# Designing an antibody Fv against a multi-ubiquitin domain-containing protein

The target was a multi-ubiquitin domain-containing protein from Actinomycetes: MSAIHTSADIDDPSGRHPGEQRTEFVFDVDGTTYEHNHPTITGAEIMAIAGISSSNGLIQILPDGTRKTIAPDETVHLVPGAQFKRRPRFKRG

The starting Fv, numbered sequentially along each chain, was: VH: EVQLLESGGGLVQPGGSLRLSCAVSGITLSKYIMNWVRQAPGKGLEWIGIIFEHGLTFYATWAKGRFTISRDNSKNTVYLQMNSLRAEDTAVYYCARNFKGLSSIFVFDLWGQGTLVTVSS VL: DIQMTQSPSSVSASVGDRVTITCQSSPSIDDDELSWYQQKPGKAPKLLIYEADTLQSGVPSRFSGSGSGTDFTLTISSLQPEDFATYYCGGDHDNPPQMTFGGGTKVEIK

Co-folded model of the target and the binder:
């Protein structure tokens, strides 16, 4: 086992050390799969990655089928099968 | 007391590079979205780019390719790497904190004092 | 790209005057995407108003914001000596994330 870490950890706040097992976290937004390099993500980050306006809003589809609105500053833990949708648009006033 | 303090400005020749730092104290940087904004002497404010809590970045069209924002949450510091500098990049450079909890990610409730970058032969 | 057209570019006014500054966005933006900043010479900008009409903590009530869509207004109901400064609107869009400041309005003593 090597305990040696390289400069990538110091200079790459989003990255991995060379030689470490890369852990990719996945989530689905409106049927498209995205990757993320951290076990947590905020609503604002999901919307920016997926190209969703914050005025539209974001919903998580939970395993039991319930829908949860995700606030922009809300932290979400990426578990396997994490699934999101842009908030449905109806007639708007 | 919460403070943002920019540093690393100075005189640089055209074509040169500089790395600016924004040291954050009094809060935990990892909980905040951060932005860089500049202001040329006698001119208005100009947004450069944004960095999210986990390192996702977006840039103004004119900055993309030459400017890179990064963060080191363990050092409570945000960086702006500027390459291929030109005379029109002469400006005061500010870091700014996003107002946490709003739907907008571009409301800046705290600004640093700025650091002057002068690009001149 | 968002364009923010701010007017007037300057205004001369006396203490006690009502001052009105406008910003026009192209394209239209949501109310929660418009903010106003004050900047004094040699100082960093200071947030005055966010979400078009919400006053930041510590900002005097003589400042107010209004408007929606493409047209937004900052009003100073009774100008004070400390209000002589340059004012900027900021308009943002988050698909993709981008932000634009208006060109600024310098409020000067008459």

All structures and outcomes described here were predicted by computation, and none was measured.

1. With light N95→D/P97→L, predicted affinity fell sharply. Light N95 had hydrogen-bonded to the backbone of target G51, and light P97 had grazed target A48. The candidate could not be placed reliably on the target, so the cause was uncertain: the added charge or the loss of proline's rigidity may have unsettled CDR-L3.

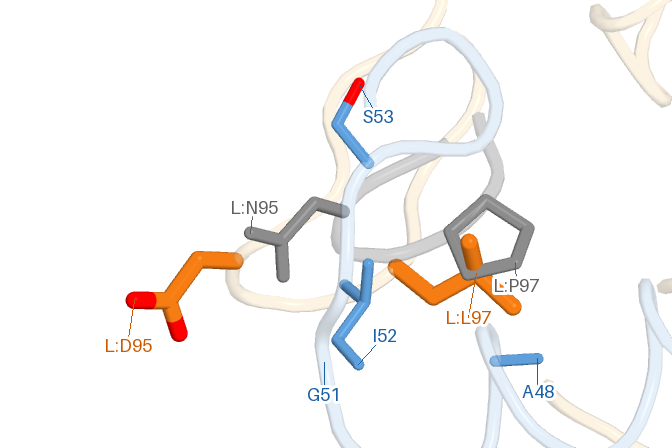
Light N95→D/P97→L near target A48 and G51, with old side chains gray, new ones orange and target residues blue. Throughout, dashed lines are the polar contacts of just the one model drawn; the discussion ignores those that don't recur across predictions.

2. Light D94→Y/N95→Y left predicted affinity about level, and the starting design remained the current lead. Light Y94 lay against target I52, S53 and S54 but lacked the aspartate's hydrogen bonds to both serines. Light Y95 likewise kept contact with target G51 without the hydrogen bond. Aromatic packing may have offset the lost polar interactions.

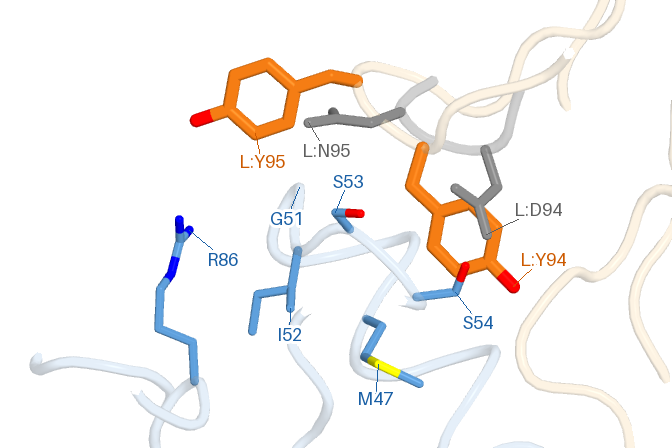
Light D94→Y/N95→Y beside target G51 through S54.

3. Heavy F52→K/G101→N caused a large fall in predicted affinity. Heavy F52 had covered the helical target residues A44, E45 and A48, whereas heavy G101 scarcely reached target D73. No dependable pose emerged. Although lysine could in principle pair with the glutamate, it probably covered the alanines less well than a flat ring.

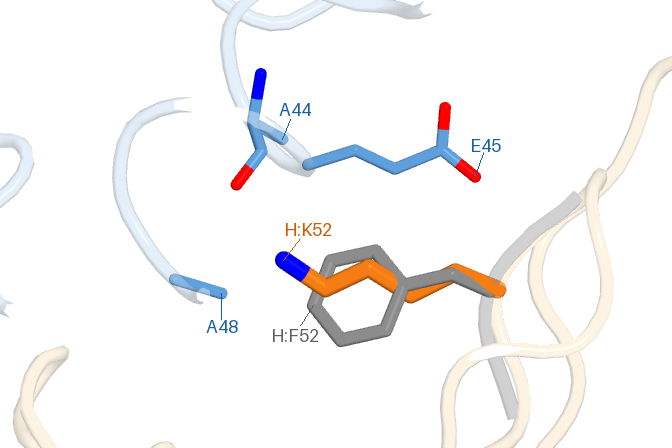
Heavy F52→K overlaid on the earlier pose, with target A44, E45 and A48.

4. After heavy L56→M/S103→G, predicted affinity dropped steeply. Heavy L56 had only brushed target E45, A48 and I49, as heavy S103 had target S54 and P72. Such marginal contacts did not explain why the candidate lacked a trustworthy pose, although both replacements added flexibility.

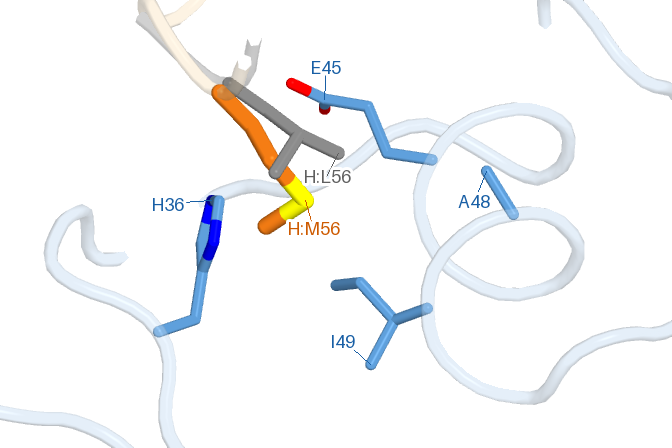
Heavy L56→M near target H36, E45, A48 and I49.

5. The candidate carrying heavy E53→D/F58→G fell far below the current lead in predicted affinity. Heavy E53 had rested on target T42, near the like charge of target E45, and heavy F58 on target A48. The new pose was uncertain. Aspartate kept the charge with less reach, and glycine removed a whole ring, so either could have cost packing.

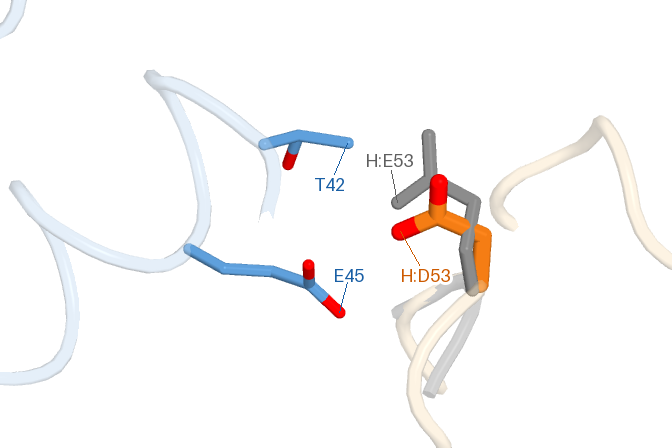
Heavy E53→D overlaid on the earlier pose, with target T42 and E45.

6. Heavy F52→L/G101→P lowered predicted affinity greatly, leaving no reliable pose. Leucine preserved hydrophobicity but perhaps not the ring's fit against target A44, E45 and A48. Proline might equally have distorted CDR-H3 near target D73.

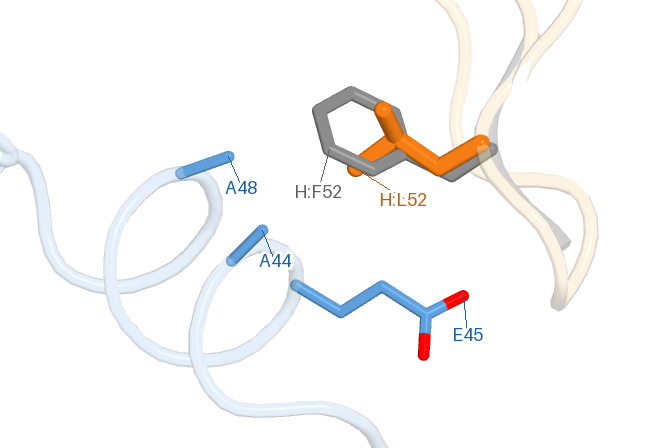
Heavy F52→L overlaid on the earlier pose, with target A44, E45 and A48.

7. With heavy I105→M/light D94→S, predicted affinity rose greatly, and this candidate became the current lead. Light S94 retained hydrogen bonds to target S53 and the S54 backbone, suggesting that neither needed a charge. Heavy 105 merely moved its faint contact from target A44 to S54. Elsewhere, the heavy E53 backbone gained a hydrogen bond to target E45, and heavy H54 one to the target T40 backbone. Neither change could be credited alone.

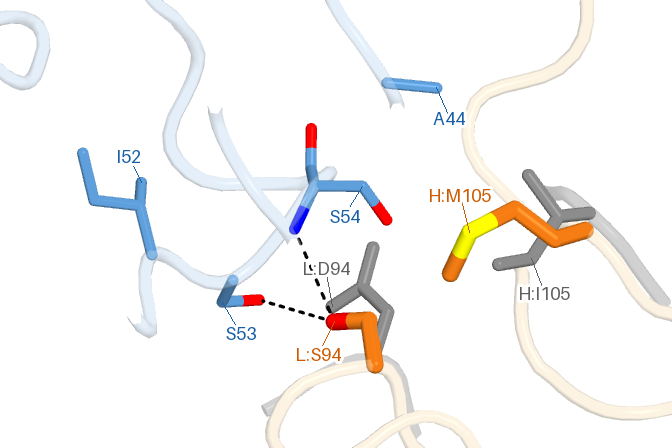
Heavy I105→M/light D94→S with target A44, I52, S53 and S54.

8. Heavy G55→D/light S94→N raised predicted affinity, and both changes were carried forward. Light N94 hydrogen-bonded to the backbone of target I52 instead of the serines, while heavy 55 still only skimmed target E45. The pose shifted: heavy M105 settled on target A44, heavy S103 bonded to the target S54 backbone, and light D30 bonded to target S53. These gains apparently outweighed losing the two recently acquired CDR-H2 hydrogen bonds.

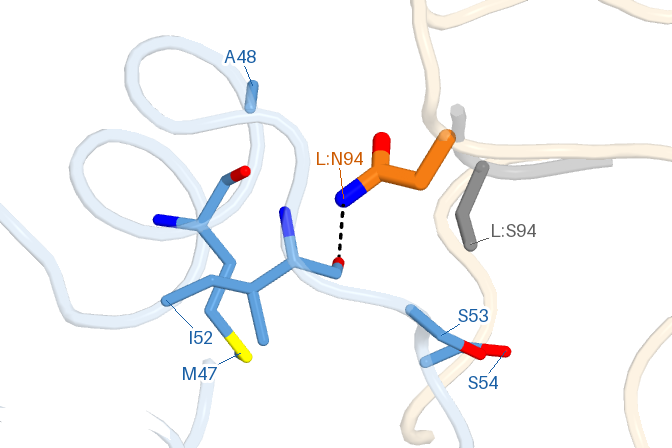
Light S94→N beside target I52, S53 and S54.

9. Following heavy F52→W/S104→D, predicted affinity fell heavily, and the complex could not be modelled with confidence. Tryptophan may have been too bulky for the phenylalanine's place on target A44, E45 and A48. Alternatively, a charge may have been unwelcome where heavy S104 had just reached target S54.

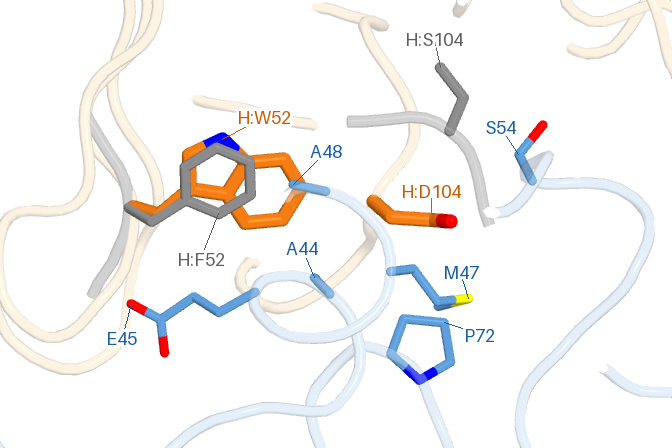
Heavy F52→W/S104→D overlaid on the earlier pose, with target A44, E45, A48 and S54.

10. Heavy E53→T/D55→H sent predicted affinity far down. Removing two acids near target E45 might have eased repulsion, yet no credible pose resulted. The shorter, branched threonine possibly failed to reproduce the packing of heavy E53 against target T42.

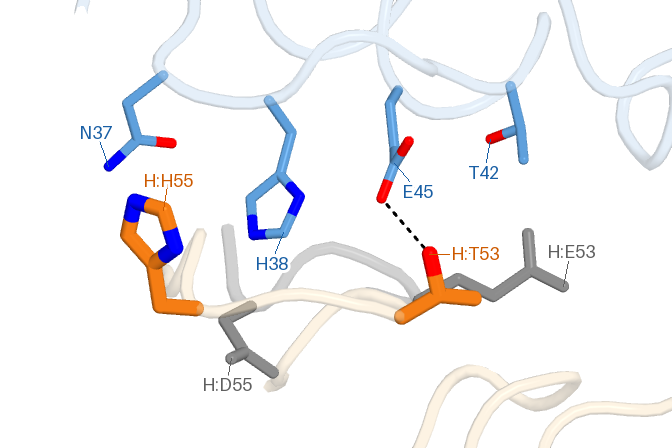
Heavy E53→T/D55→H near target H38, T42 and E45.

11. For heavy G101→A/light N94→L, predicted affinity fell. Light L94 leaned on target I52 and S53, but its side chain could not replace asparagine's hydrogen bond to the backbone. Heavy A101 lost the glycine's faint contact with target D73, heavy M105 its packing on target A44, and light E33 its bond to target S54. Added hydrophobic contact seemed insufficient compensation.

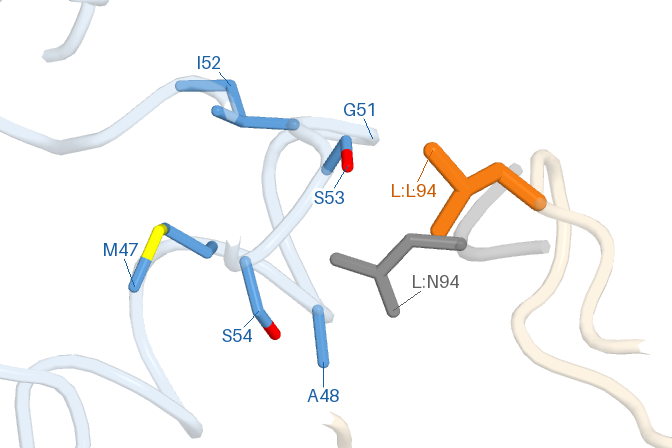
Light N94→L beside target I52, S53 and S54.

12. Heavy D55→K/S103→L brought a fall in predicted affinity. Despite its complementary charge, heavy K55 hardly engaged target E45. Heavy L103 lay against target S54 and P72 but gave up the serine's hydrogen bond to the target S54 backbone, a plausible source of the decline.

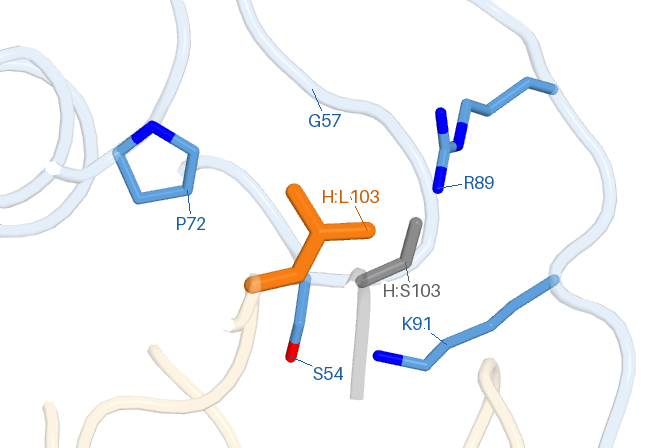
Heavy S103→L near target S54 and P72.

13. With heavy M105→I/light N95→S, predicted affinity held roughly steady, and the current lead stood. Heavy I105 lost methionine's packing on target A44 and A48, while light S95 sat more firmly against target G51 and light N94 gained contact with target S53. Light D30 and E33 lost hydrogen bonds to target S53 and S54, respectively. Gains and losses apparently balanced.

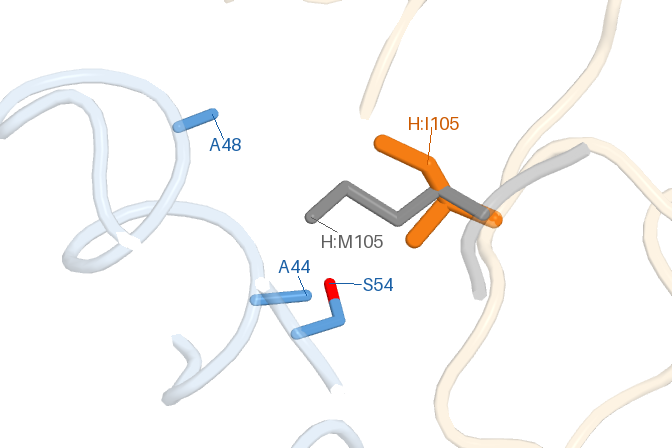
Heavy M105→I near target A44, A48 and S54.

14. Light E33→S/N94→Y reduced predicted affinity. The shorter light S33 no longer bonded to target S54. Light Y94 did, and it also covered target I52 and S53, but asparagine's bond to the target I52 backbone disappeared. Light D30 lost its bond to target S53, and heavy S103 rearranged its contacts. The new network seemed a poorer substitute.

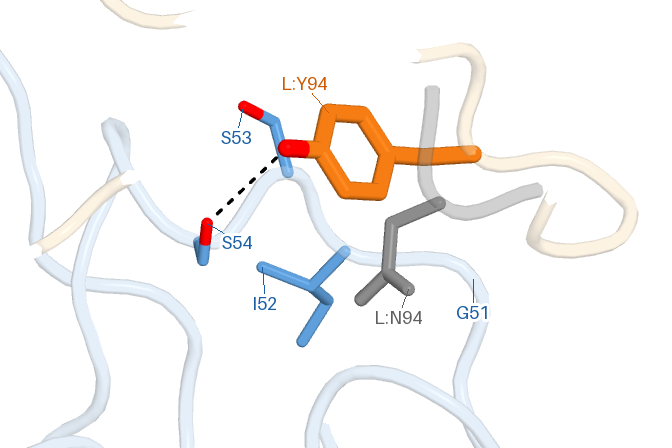
Light N94→Y with target G51 through S54, the earlier binder overlaid on the new pose.

15. With heavy M105→I/light N95→P, predicted affinity rose, making this candidate the current lead. Where asparagine had grazed target G51, light P95 fitted against target G51, I52 and S53. Heavy I105 again made only faint contacts. In the shifted pose, heavy H54 regained target H36 and its bond to the T40 backbone, though light D30 lost its bond to target S53. Candidate 13 differed only in having serine at light 95, which isolated proline's advantage, plausibly a rigid ring suited to this loop.

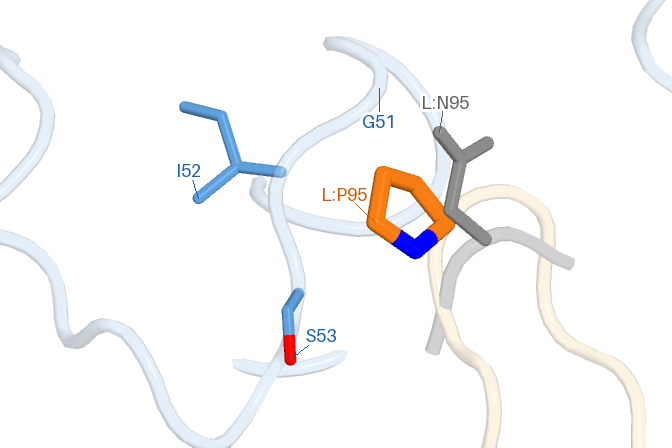
Light N95→P beside target G51, I52 and S53.

16. Heavy I105→T/light D30→Y produced a steep fall in predicted affinity and no dependable pose. Heavy I105 had lain at the fringe of target A44 and S54, and light D30 at that of target S55. These slight contacts did not account for the result.

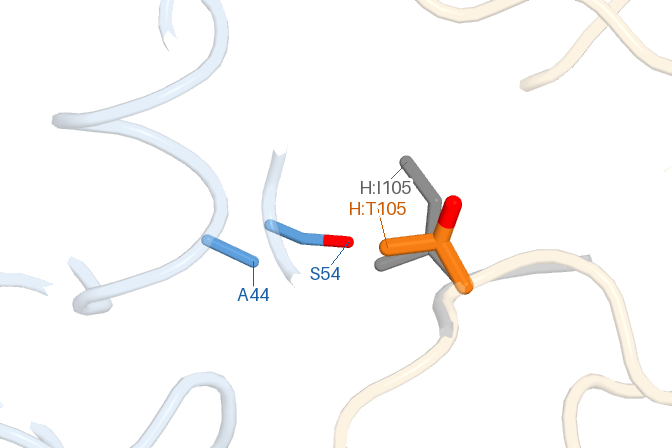
Heavy I105→T overlaid on the earlier pose, with target A44 and S54.

17. After heavy F52→N/light D32→M, predicted affinity plunged, and the binder's placement became uncertain. Light D32 had scarcely met target S55, so losing the ring over target A44, E45 and A48 seemed the likelier cause. That inference fitted every replacement of heavy F52, although each had come with a second change.

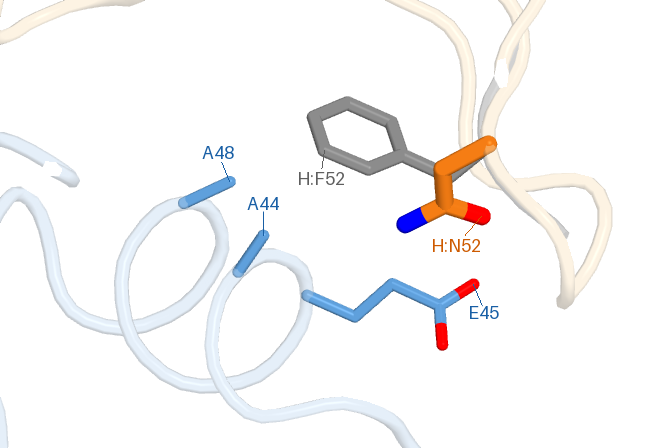
Heavy F52→N overlaid on the earlier pose, with target A44, E45 and A48.

18. Heavy L102→G/light P95→S made predicted affinity fall sharply. Light S95 kept none of proline's packing on target G51, I52 and S53, and light E33 lost its packing on target S55. Heavy 102 still only brushed target P72. However, the glycine alone distinguished this candidate from candidate 13, so the depth of the fall suggested that it also contributed, perhaps by loosening CDR-H3.

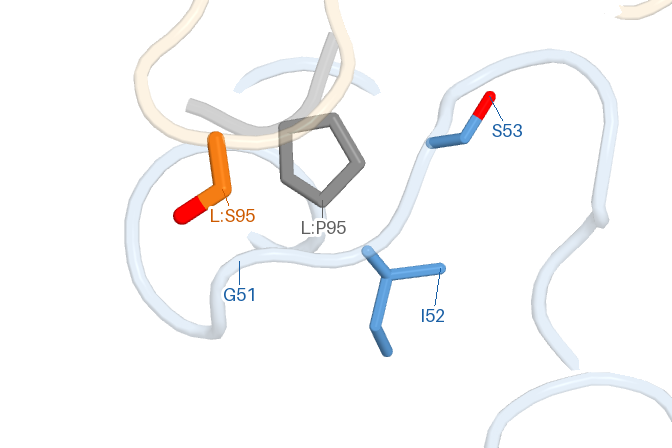
Light P95→S beside target G51, I52 and S53.

Candidate 15 was the best overall, with a confidently modelled interface and predicted affinity far above the start. It carried heavy G55→D and light D94→N/N95→P, with heavy 105 restored to isoleucine: VH: EVQLLESGGGLVQPGGSLRLSCAVSGITLSKYIMNWVRQAPGKGLEWIGIIFEHDLTFYATWAKGRFTISRDNSKNTVYLQMNSLRAEDTAVYYCARNFKGLSSIFVFDLWGQGTLVTVSS VL: DIQMTQSPSSVSASVGDRVTITCQSSPSIDDDELSWYQQKPGKAPKLLIYEADTLQSGVPSRFSGSGSGTDFTLTISSLQPEDFATYYCGGDHNPPPQMTFGGGTKVEIK

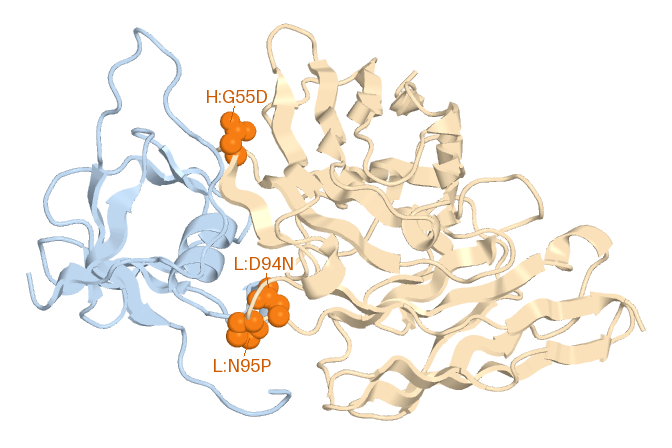
The final complex, with the target pale blue, the binder pale orange and side chains differing from the start as orange spheres.

The predictions favored preserving the core of CDR-H2. Heavy F52 and F58 laid aromatic rings on the target helix around A48, heavy L56 met target E45 and I49, and heavy E53 rested on target T42. Heavy H54 combined packing with hydrogen bonds to target T40 and E45. Light P97 added contact with target A48, and heavy K100 with target D73.

Along target G51 through S55, they favored proline at light 95, the best-isolated preference, supported by polar residues: a compact, neutral side chain at light 94, serine at heavy 103, and light E33 bonding to target S53 and S55. They disfavored candidates that replaced heavy F52 or E53, put glycine at heavy 58, 102 or 103, or exchanged light N94 or heavy S103 for bulkier, more hydrophobic residues, although these cautions rested mostly on paired changes.